User: The target is a bacterial RNA 2',3'-cyclic phosphodiesterase.

Target sequence: MARRFFVGIELGELAKGEVLRVQGELGKRAGDVYHLVEEEKLHLTLYFCGDTDEAAMVAIGDRIGGMDLSGFDVRLDGLKRLPADDVPKVLAIGVRSAGRELAKLQQRVHDVCFGLSAVQEIRPYTPHVTFARLSRGVPSNAKIVKRSLAALGEITSVEWSVSEVVVWASEEGRYEVVRRIGLVAL

Starting minibinder: MLLEKIEHESQDFQVYFYGLYELSDGRYKLTAKDKDKPDEPPVEHVFKDKEKMERVKDYLLRN

Structure prediction before any mutation:
């Protein structure tokens, strides 16, 4: 049984509500071109661990649990097109913290995972929540897609508190929470 | 010394420029730059072993 692991952050309920609202607007305008990410799969990834073995994932979780980082607030930060083309293959919403809190958490998680996971990620981190993917085999009109994306309008910068890091397993398109790791309370 | 330059679209559809270098002290460097962040410097990672740098390159190109 092959499963893949990733470390990330759950959305707060109001932030998830705004993502769902944006998905609804996209569905009205380009639902034949994009399929929407299921609500239960909306998340912010910190590190993709891939097919790391179970013992290594336990060690990763233990090391993350030993960190002394405090909880902090983040907020949604606008539409991202991946790639930044007229017909993006992935649509996402950016995420940021007021200071460097998210970048610091991600760097600490990266440092733990880089040494222990099956994946040695060295690419720059761009925090985002993926909410839609281009449907395979569906013809798309770049002008229509561009208009549809422009019509989404402003994404409200909804804020939420990050109080834990989550380890997920992914198998056959399903996500399972393997572990929740509390950050230090202020 | 630059060994290789690669432009690659990841499985998450982000576009990166990778640079592979041999350093004057015999170590190796792999750089990654996000095409969508032209004002940010590349991220760099240094390896003692060329084969380890090549394994990371192979991972990046598959993902």
């Amino acid at each position: 049984m092959a499963r893949r692991f990733f470390v990330g952050i759950e959305l707060g309920e109001l932030a998830k509500g705004e993502v769902l609202r944006v998905q609804g607007e996209l569905g009205k305008r380009a639902g034949d071109v994009y399929h929407l990410v299921e609500e239960e799969k909306l998340h912010l990834t910190l590190y993709f661990c891939g097919d790391t073995d179970e013992a290594a994932m336990v060690a990763i979780g233990d090391r993350i649990g030993g960190m002394d980082l405090s909880g902090f607030d983040v907020r949604l930060d606008g539409l991202k097109r991946l790639p930044a083309d007229d017909v993006p293959k992935v649509l996402a919403i950016g995420v940021r913290s007021a200071g460097r809190e998210l970048a610091k958490l991600q760097q600490r998680v990266h440092d733990v995972c880089f040494g222990l996971s099956a994946v040695q990620e060295i690419r720059p981190y761009t925090p985002h929540v993926t909410f839609a993917r281009l449907s395979r085999g569906v013809p798309s009109n770049a002008k229509i897609v561009k208009r549809s994306l422009a019509a989404l309008g402003e994404i409200t910068s909804v804020e939420w508190s990050v109080s834990e890091v989550v380890v997920w397993a992914s198998e056959e398109g399903r996500y399972e929470v393997v572990r929740r790791i509390g950050l230090v309370a202020l | 010394m630059l060994l290789e330059k690669i432009e690659h679209e990841s499985q998450d559809f982000q576009v990166y420029f990778y640079g592979l270098y041999e350093l004057s002290d015999g170590r190796y460097k792999l750089t990654a730059k996000d095409k969508d962040k032209p004002d940010e410097p590349p991220v760099e990672h240094v390896f003692k072993d060329k084969e380890k740098m090549e394994r990371v390159k192979d991972y990046l190109l598959r993902n």

Reply: All structures and binding outcomes here are computational estimates, and none has been measured.

User: What happens on changing the binder's phenylalanine 13 to tyrosine?

Reply: The swap is predicted to be neutral. On the binder's second strand, Phe13 rests against the target's Lys89 and Val90. Tyrosine keeps both and also reaches Pro83, but the added hydroxyl seems to offer little. The starting design remains the parent, the best design so far.

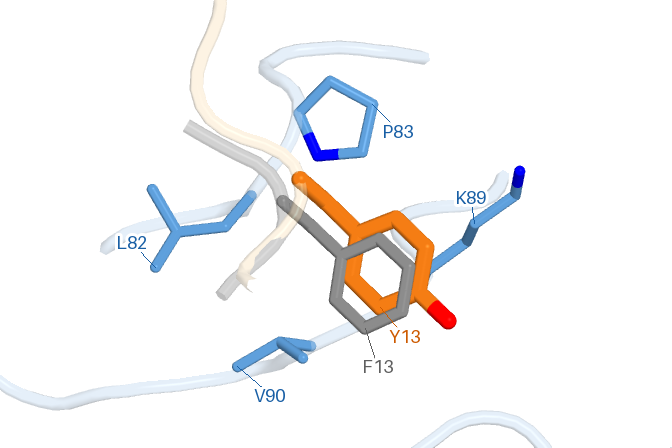
Phenylalanine 13 (gray) to tyrosine (orange), with the target's Leu82, Pro83, Lys89 and Val90 in blue. The close-ups each come from a single predicted structure, whose polar contacts are dashed; the text counts only contacts that most of the models share.

User: And aspartate 36 to glutamate?

Reply: This variant outperforms the parent in silico and replaces it. Either residue at this binder loop position only grazes the target's Ala84. Glutamate carries the same charge on a longer arm, but the contacts don't explain the gain.

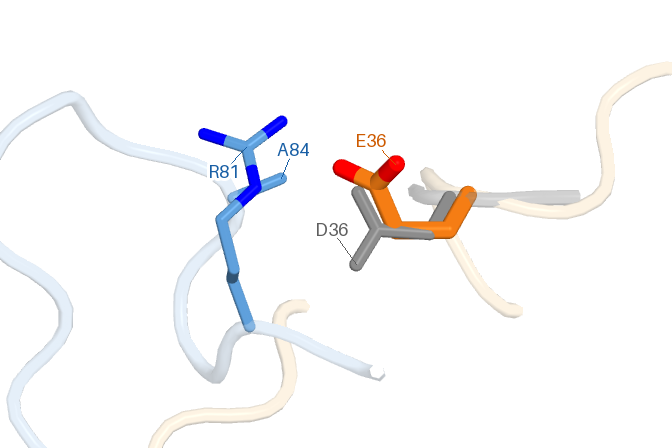
Aspartate 36 to glutamate, with the target's Arg81 and Ala84.

User: What about glutamine 14 to serine?

Reply: By the model, it is far less likely to bind, and the parent stays. Gln14, on the second strand, lies against the target's Leu82. With serine, the binder cannot be placed reliably, so the new contacts are unknown. Serine may be too short to cover that leucine.

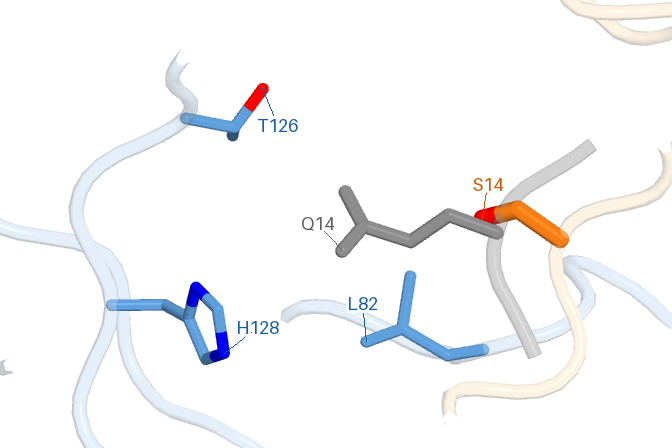
Glutamine 14 to serine, with the target's Leu82, Thr126 and His128.

User: How does leucine 60 to isoleucine fare?

Reply: It is expected to reduce affinity and is dropped. From the binder's helix, Leu60 meets the target's Ile122 and Arg123, while isoleucine meets only Ile122. Branching closer to the backbone changes the side chain's shape, and losing Arg123 is the likely cost.

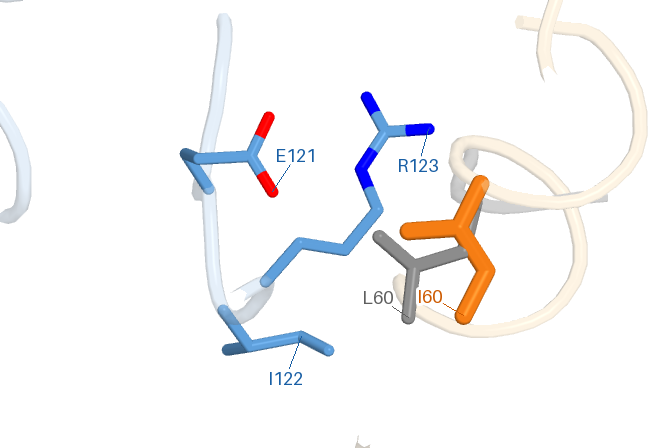
Leucine 60 to isoleucine, with the target's Glu121, Ile122 and Arg123.

User: Suppose we change phenylalanine 13 to glycine?

Reply: That is predicted to be beneficial, and the variant becomes the parent. The ring lies against the target's Leu82, Pro83, Lys89 and Val90, which glycine merely brushes. Elsewhere, the binder's Glu9 gains contact with the target's Pro83, and its Asp12 forms a salt bridge with the target's Arg133. Removing the ring may let this stretch settle into a better fit.

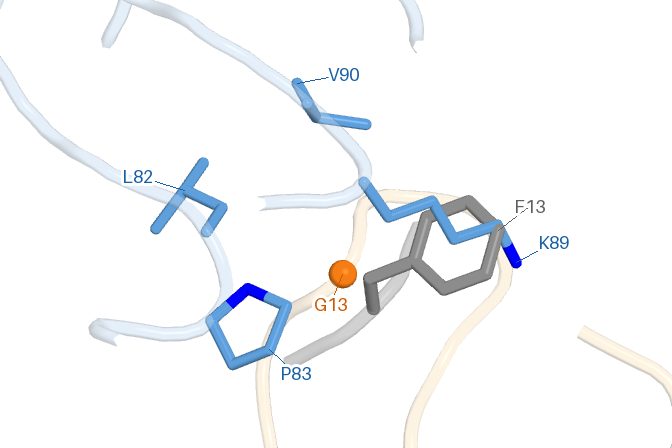
Phenylalanine 13 to glycine, with the target's Leu82, Pro83, Lys89 and Val90.

User: What does glutamine 14 to isoleucine do?

Reply: The model makes this variant more likely to bind, so Ile14 is carried forward. Like glutamine, it contacts the target's Leu82, and the binder's Val15 now meets the target's Pro83. Isoleucine suits strands and probably offers leucine a better nonpolar partner than glutamine or the small, polar serine does.

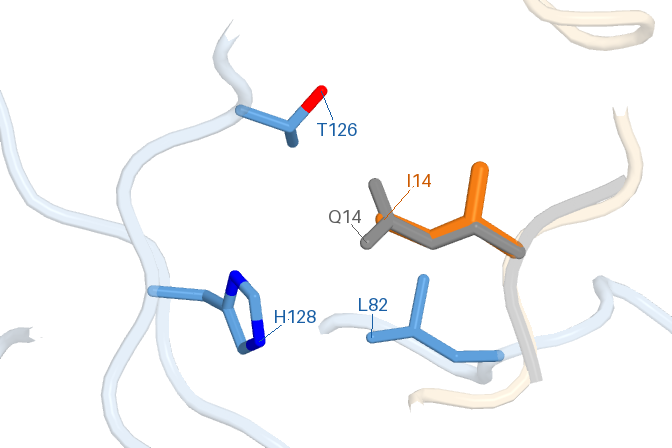
Glutamine 14 to isoleucine, with the target's Leu82, Thr126 and His128.

User: And aspartate 12 to glutamine?

Reply: It underperforms in silico, so Asp12 stays. This binder loop residue trades its salt bridge with the target's Arg133 for a hydrogen bond to Thr130. The neutral amide apparently cannot make up for the lost charge pair.

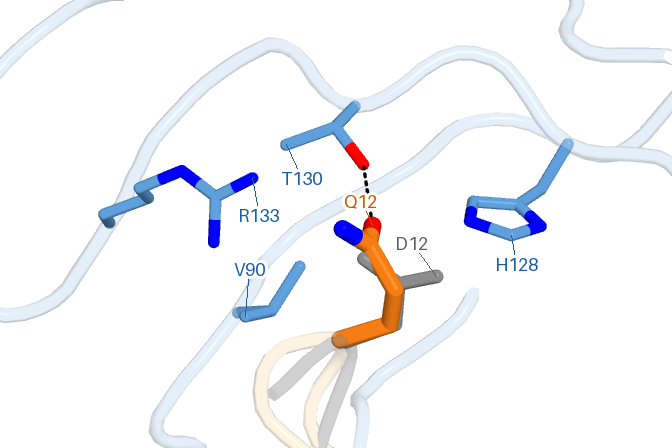
Aspartate 12 to glutamine, with the target's Val90, His128, Thr130 and Arg133.

User: How about alanine 32 to valine?

Reply: The swap is predicted to be harmful and is not kept. Ala32, on the third strand, sits against the target's Arg123. Valine touches Ile122 and Pro124 as well, but its extra bulk may crowd this target loop instead of filling a gap.

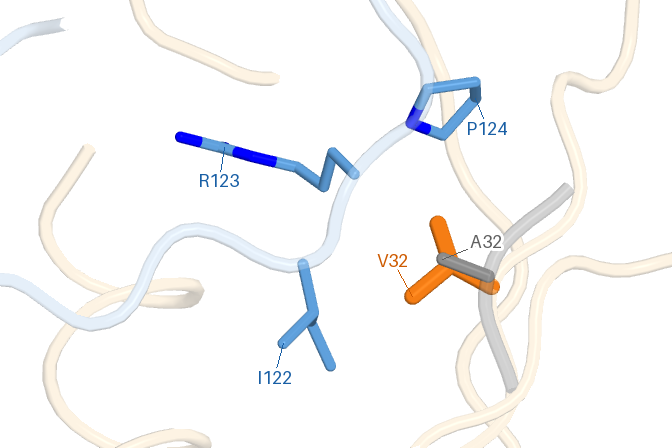
Alanine 32 to valine, with the target's Ile122, Arg123 and Pro124.

User: What comes of histidine 45 to methionine?

Reply: Affinity is expected to fall, leaving the parent in place. Both side chains reach from the fourth strand to the target's Phe114 and Ile122, and the variant adds contact between the binder's Ala32 and Ile122. The contacts don't account for the decline, though a flat ring may fit here better than a flexible chain.

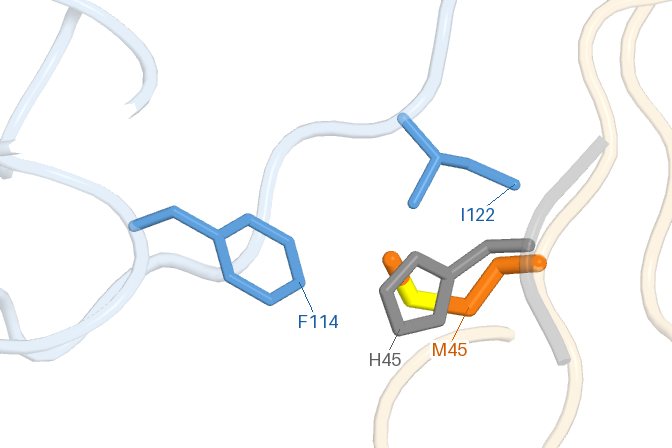
Histidine 45 to methionine, with the target's Phe114 and Ile122.

User: And glutamate 9 to arginine?

Reply: The prediction is deleterious, so Glu9 remains. On the first strand, it touches the target's Pro83. Arginine keeps that contact but also lies against the target's Lys89, bringing positive charges together. Repulsion is a plausible cause.

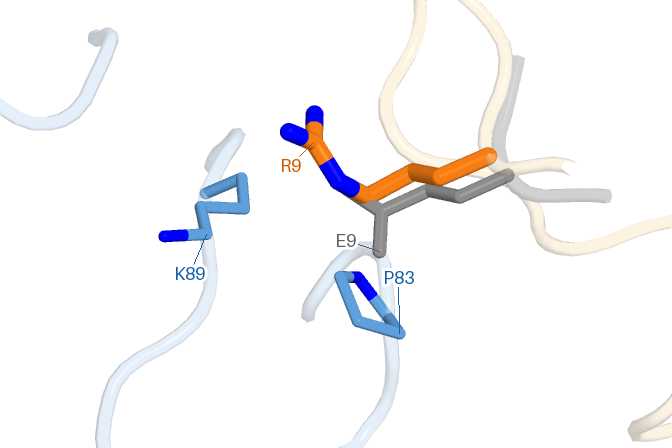
Glutamate 9 to arginine, with the target's Pro83 and Lys89.

User: What about leucine 60 to asparagine?

Reply: It is predicted to be harmless, but with no clear gain the parent stays. Asparagine preserves leucine's contacts with the target's Ile122 and Arg123, and adds hydrogen bonds to Arg123 and the backbone of Gln120 and Ile122. Elsewhere, the binder's Glu9, Asp12 and Tyr18 gain contacts with the target's Lys89, His128 and Ile122, respectively, while its Val15 leaves Pro83. The new bonds may only repay the cost of taking an amide out of water.

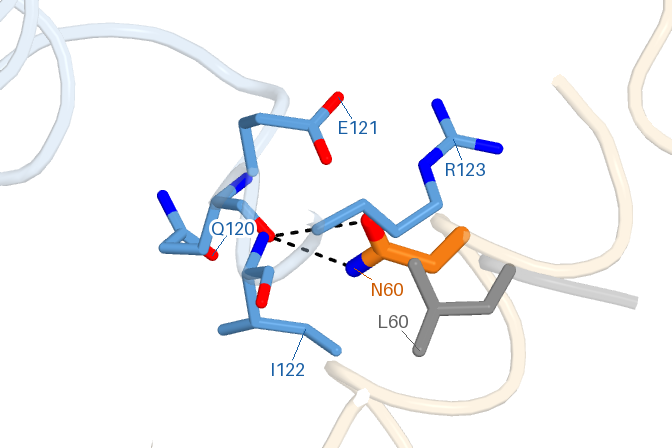
Leucine 60 to asparagine, with the target's Gln120, Glu121, Ile122 and Arg123.

User: What happens with glycine 13 to phenylalanine, now that Ile14 is present?

Reply: The variant underperforms by a wide margin in silico, and Gly13 stays. The ring presses on the target's Pro83, Lys89 and Val90, which glycine only skims. The binder's Val56 gains contact with the target's Gln120, but its Glu9 and Val15 both lose Pro83. The ring seems to keep its neighbors from seating well.

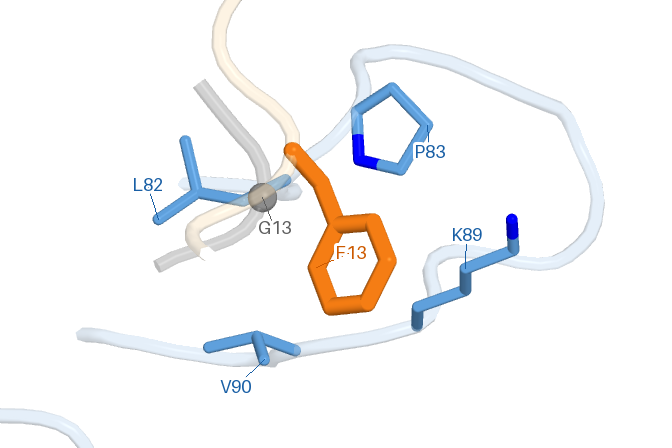
Glycine 13 to phenylalanine, with the target's Leu82, Pro83, Lys89 and Val90.

User: And histidine 45 to arginine?

Reply: This one is less likely to bind, by the model, and is set aside. Arginine retains histidine's contacts with the target's Phe114 and Ile122, while the binder's Val15 loses the target's Pro83. As with methionine, a flexible chain may be a poor substitute for the ring, and a charge may not suit this nonpolar patch.

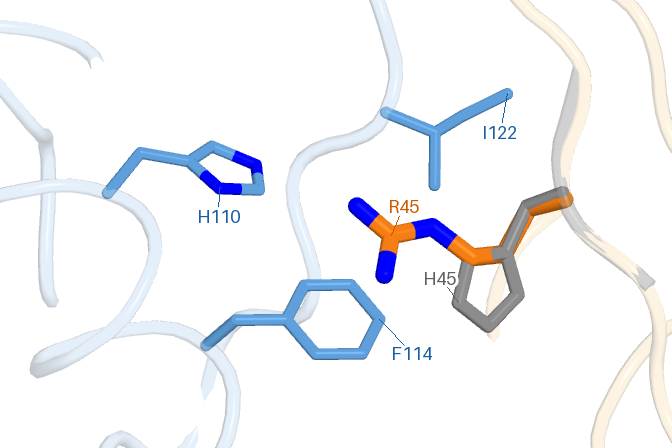
Histidine 45 to arginine, with the target's His110, Phe114 and Ile122.

User: How does asparagine 63 to tyrosine do?

Reply: Predicted affinity is about the same, so the parent stands. At the binder's C-terminus, Asn63 hardly reaches the target's Arg123. Tyrosine lies against Arg4 and Phe48 and hydrogen-bonds to Arg4. The binder's Glu9 also gains a salt bridge with the target's Lys89, and its Asp12 meets His128. Why these additions bring no benefit is unclear.

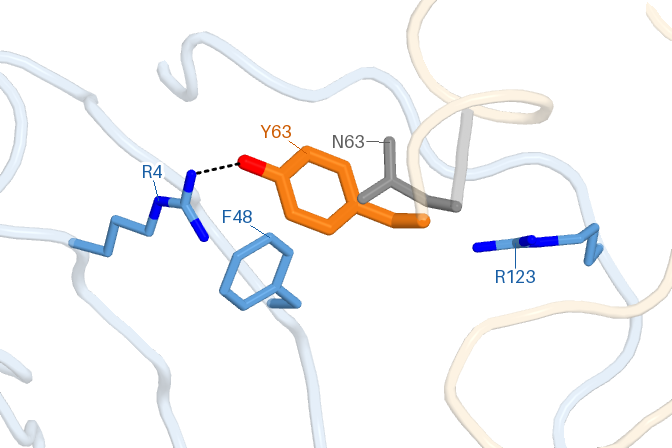
Asparagine 63 to tyrosine, with the target's Arg4, Phe48 and Arg123.

User: And alanine 32 to glutamine?

Reply: It is predicted to be strongly deleterious and is discarded. Alanine fits against the target's Arg123, whereas glutamine leaves the binder's placement too uncertain to read contacts. Together with the valine result, this suggests little room here.

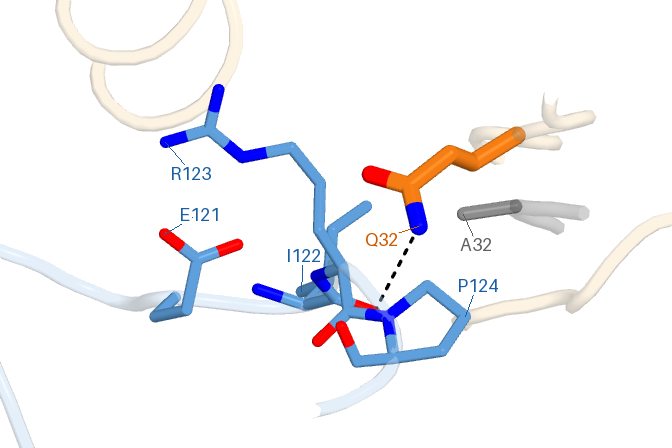
Alanine 32 to glutamine, with the target's Glu121, Ile122, Arg123 and Pro124.

User: Which design comes out best overall?

Reply: The one combining aspartate 36 to glutamate, phenylalanine 13 to glycine and glutamine 14 to isoleucine. It far outperforms the start in silico, with a confidently predicted interface.

Its sequence: MLLEKIEHESQDGIVYFYGLYELSDGRYKLTAKDKEKPDEPPVEHVFKDKEKMERVKDYLLRN

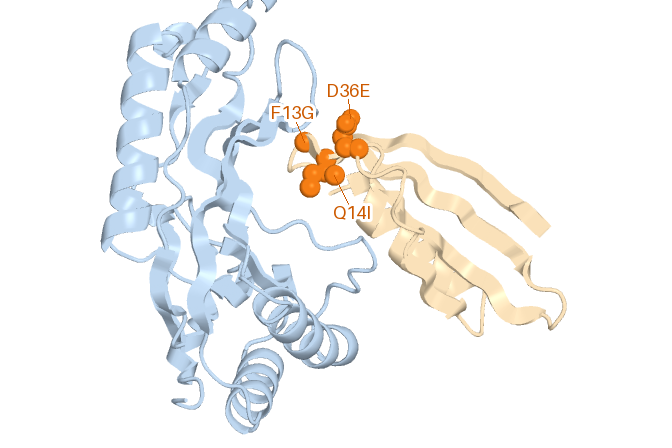
The final complex, with the target pale blue, the binder pale orange and side chains that differ from the start as orange spheres.

User: What does this target want from a binder?

Reply: The predictions favor a close fit around the target's Ile122, Arg123 and Pro124. The binder supplies Tyr16, Tyr18, Leu30 and Val43 there, though none is varied. Among the residues tried, the model prefers small alanine at binder position 32, histidine at 45 against the target's Phe114 and Ile122, and leucine or asparagine at 60, both of which reach Arg123.

Around the target's Leu82 and Pro83, the predictions favor glycine at binder position 13 and nonpolar isoleucine at 14. They also favor acidic residues: Asp12 paired with the target's Arg133, Glu9 near its Lys89, and Glu36 for reasons that remain unclear.

They disfavor an aromatic ring at binder position 13, serine at 14, added bulk at 32, long flexible chains at 45, isoleucine at 60, a positive charge at 9 and loss of the charge at 12. Extra contacts alone do not reliably improve predicted binding.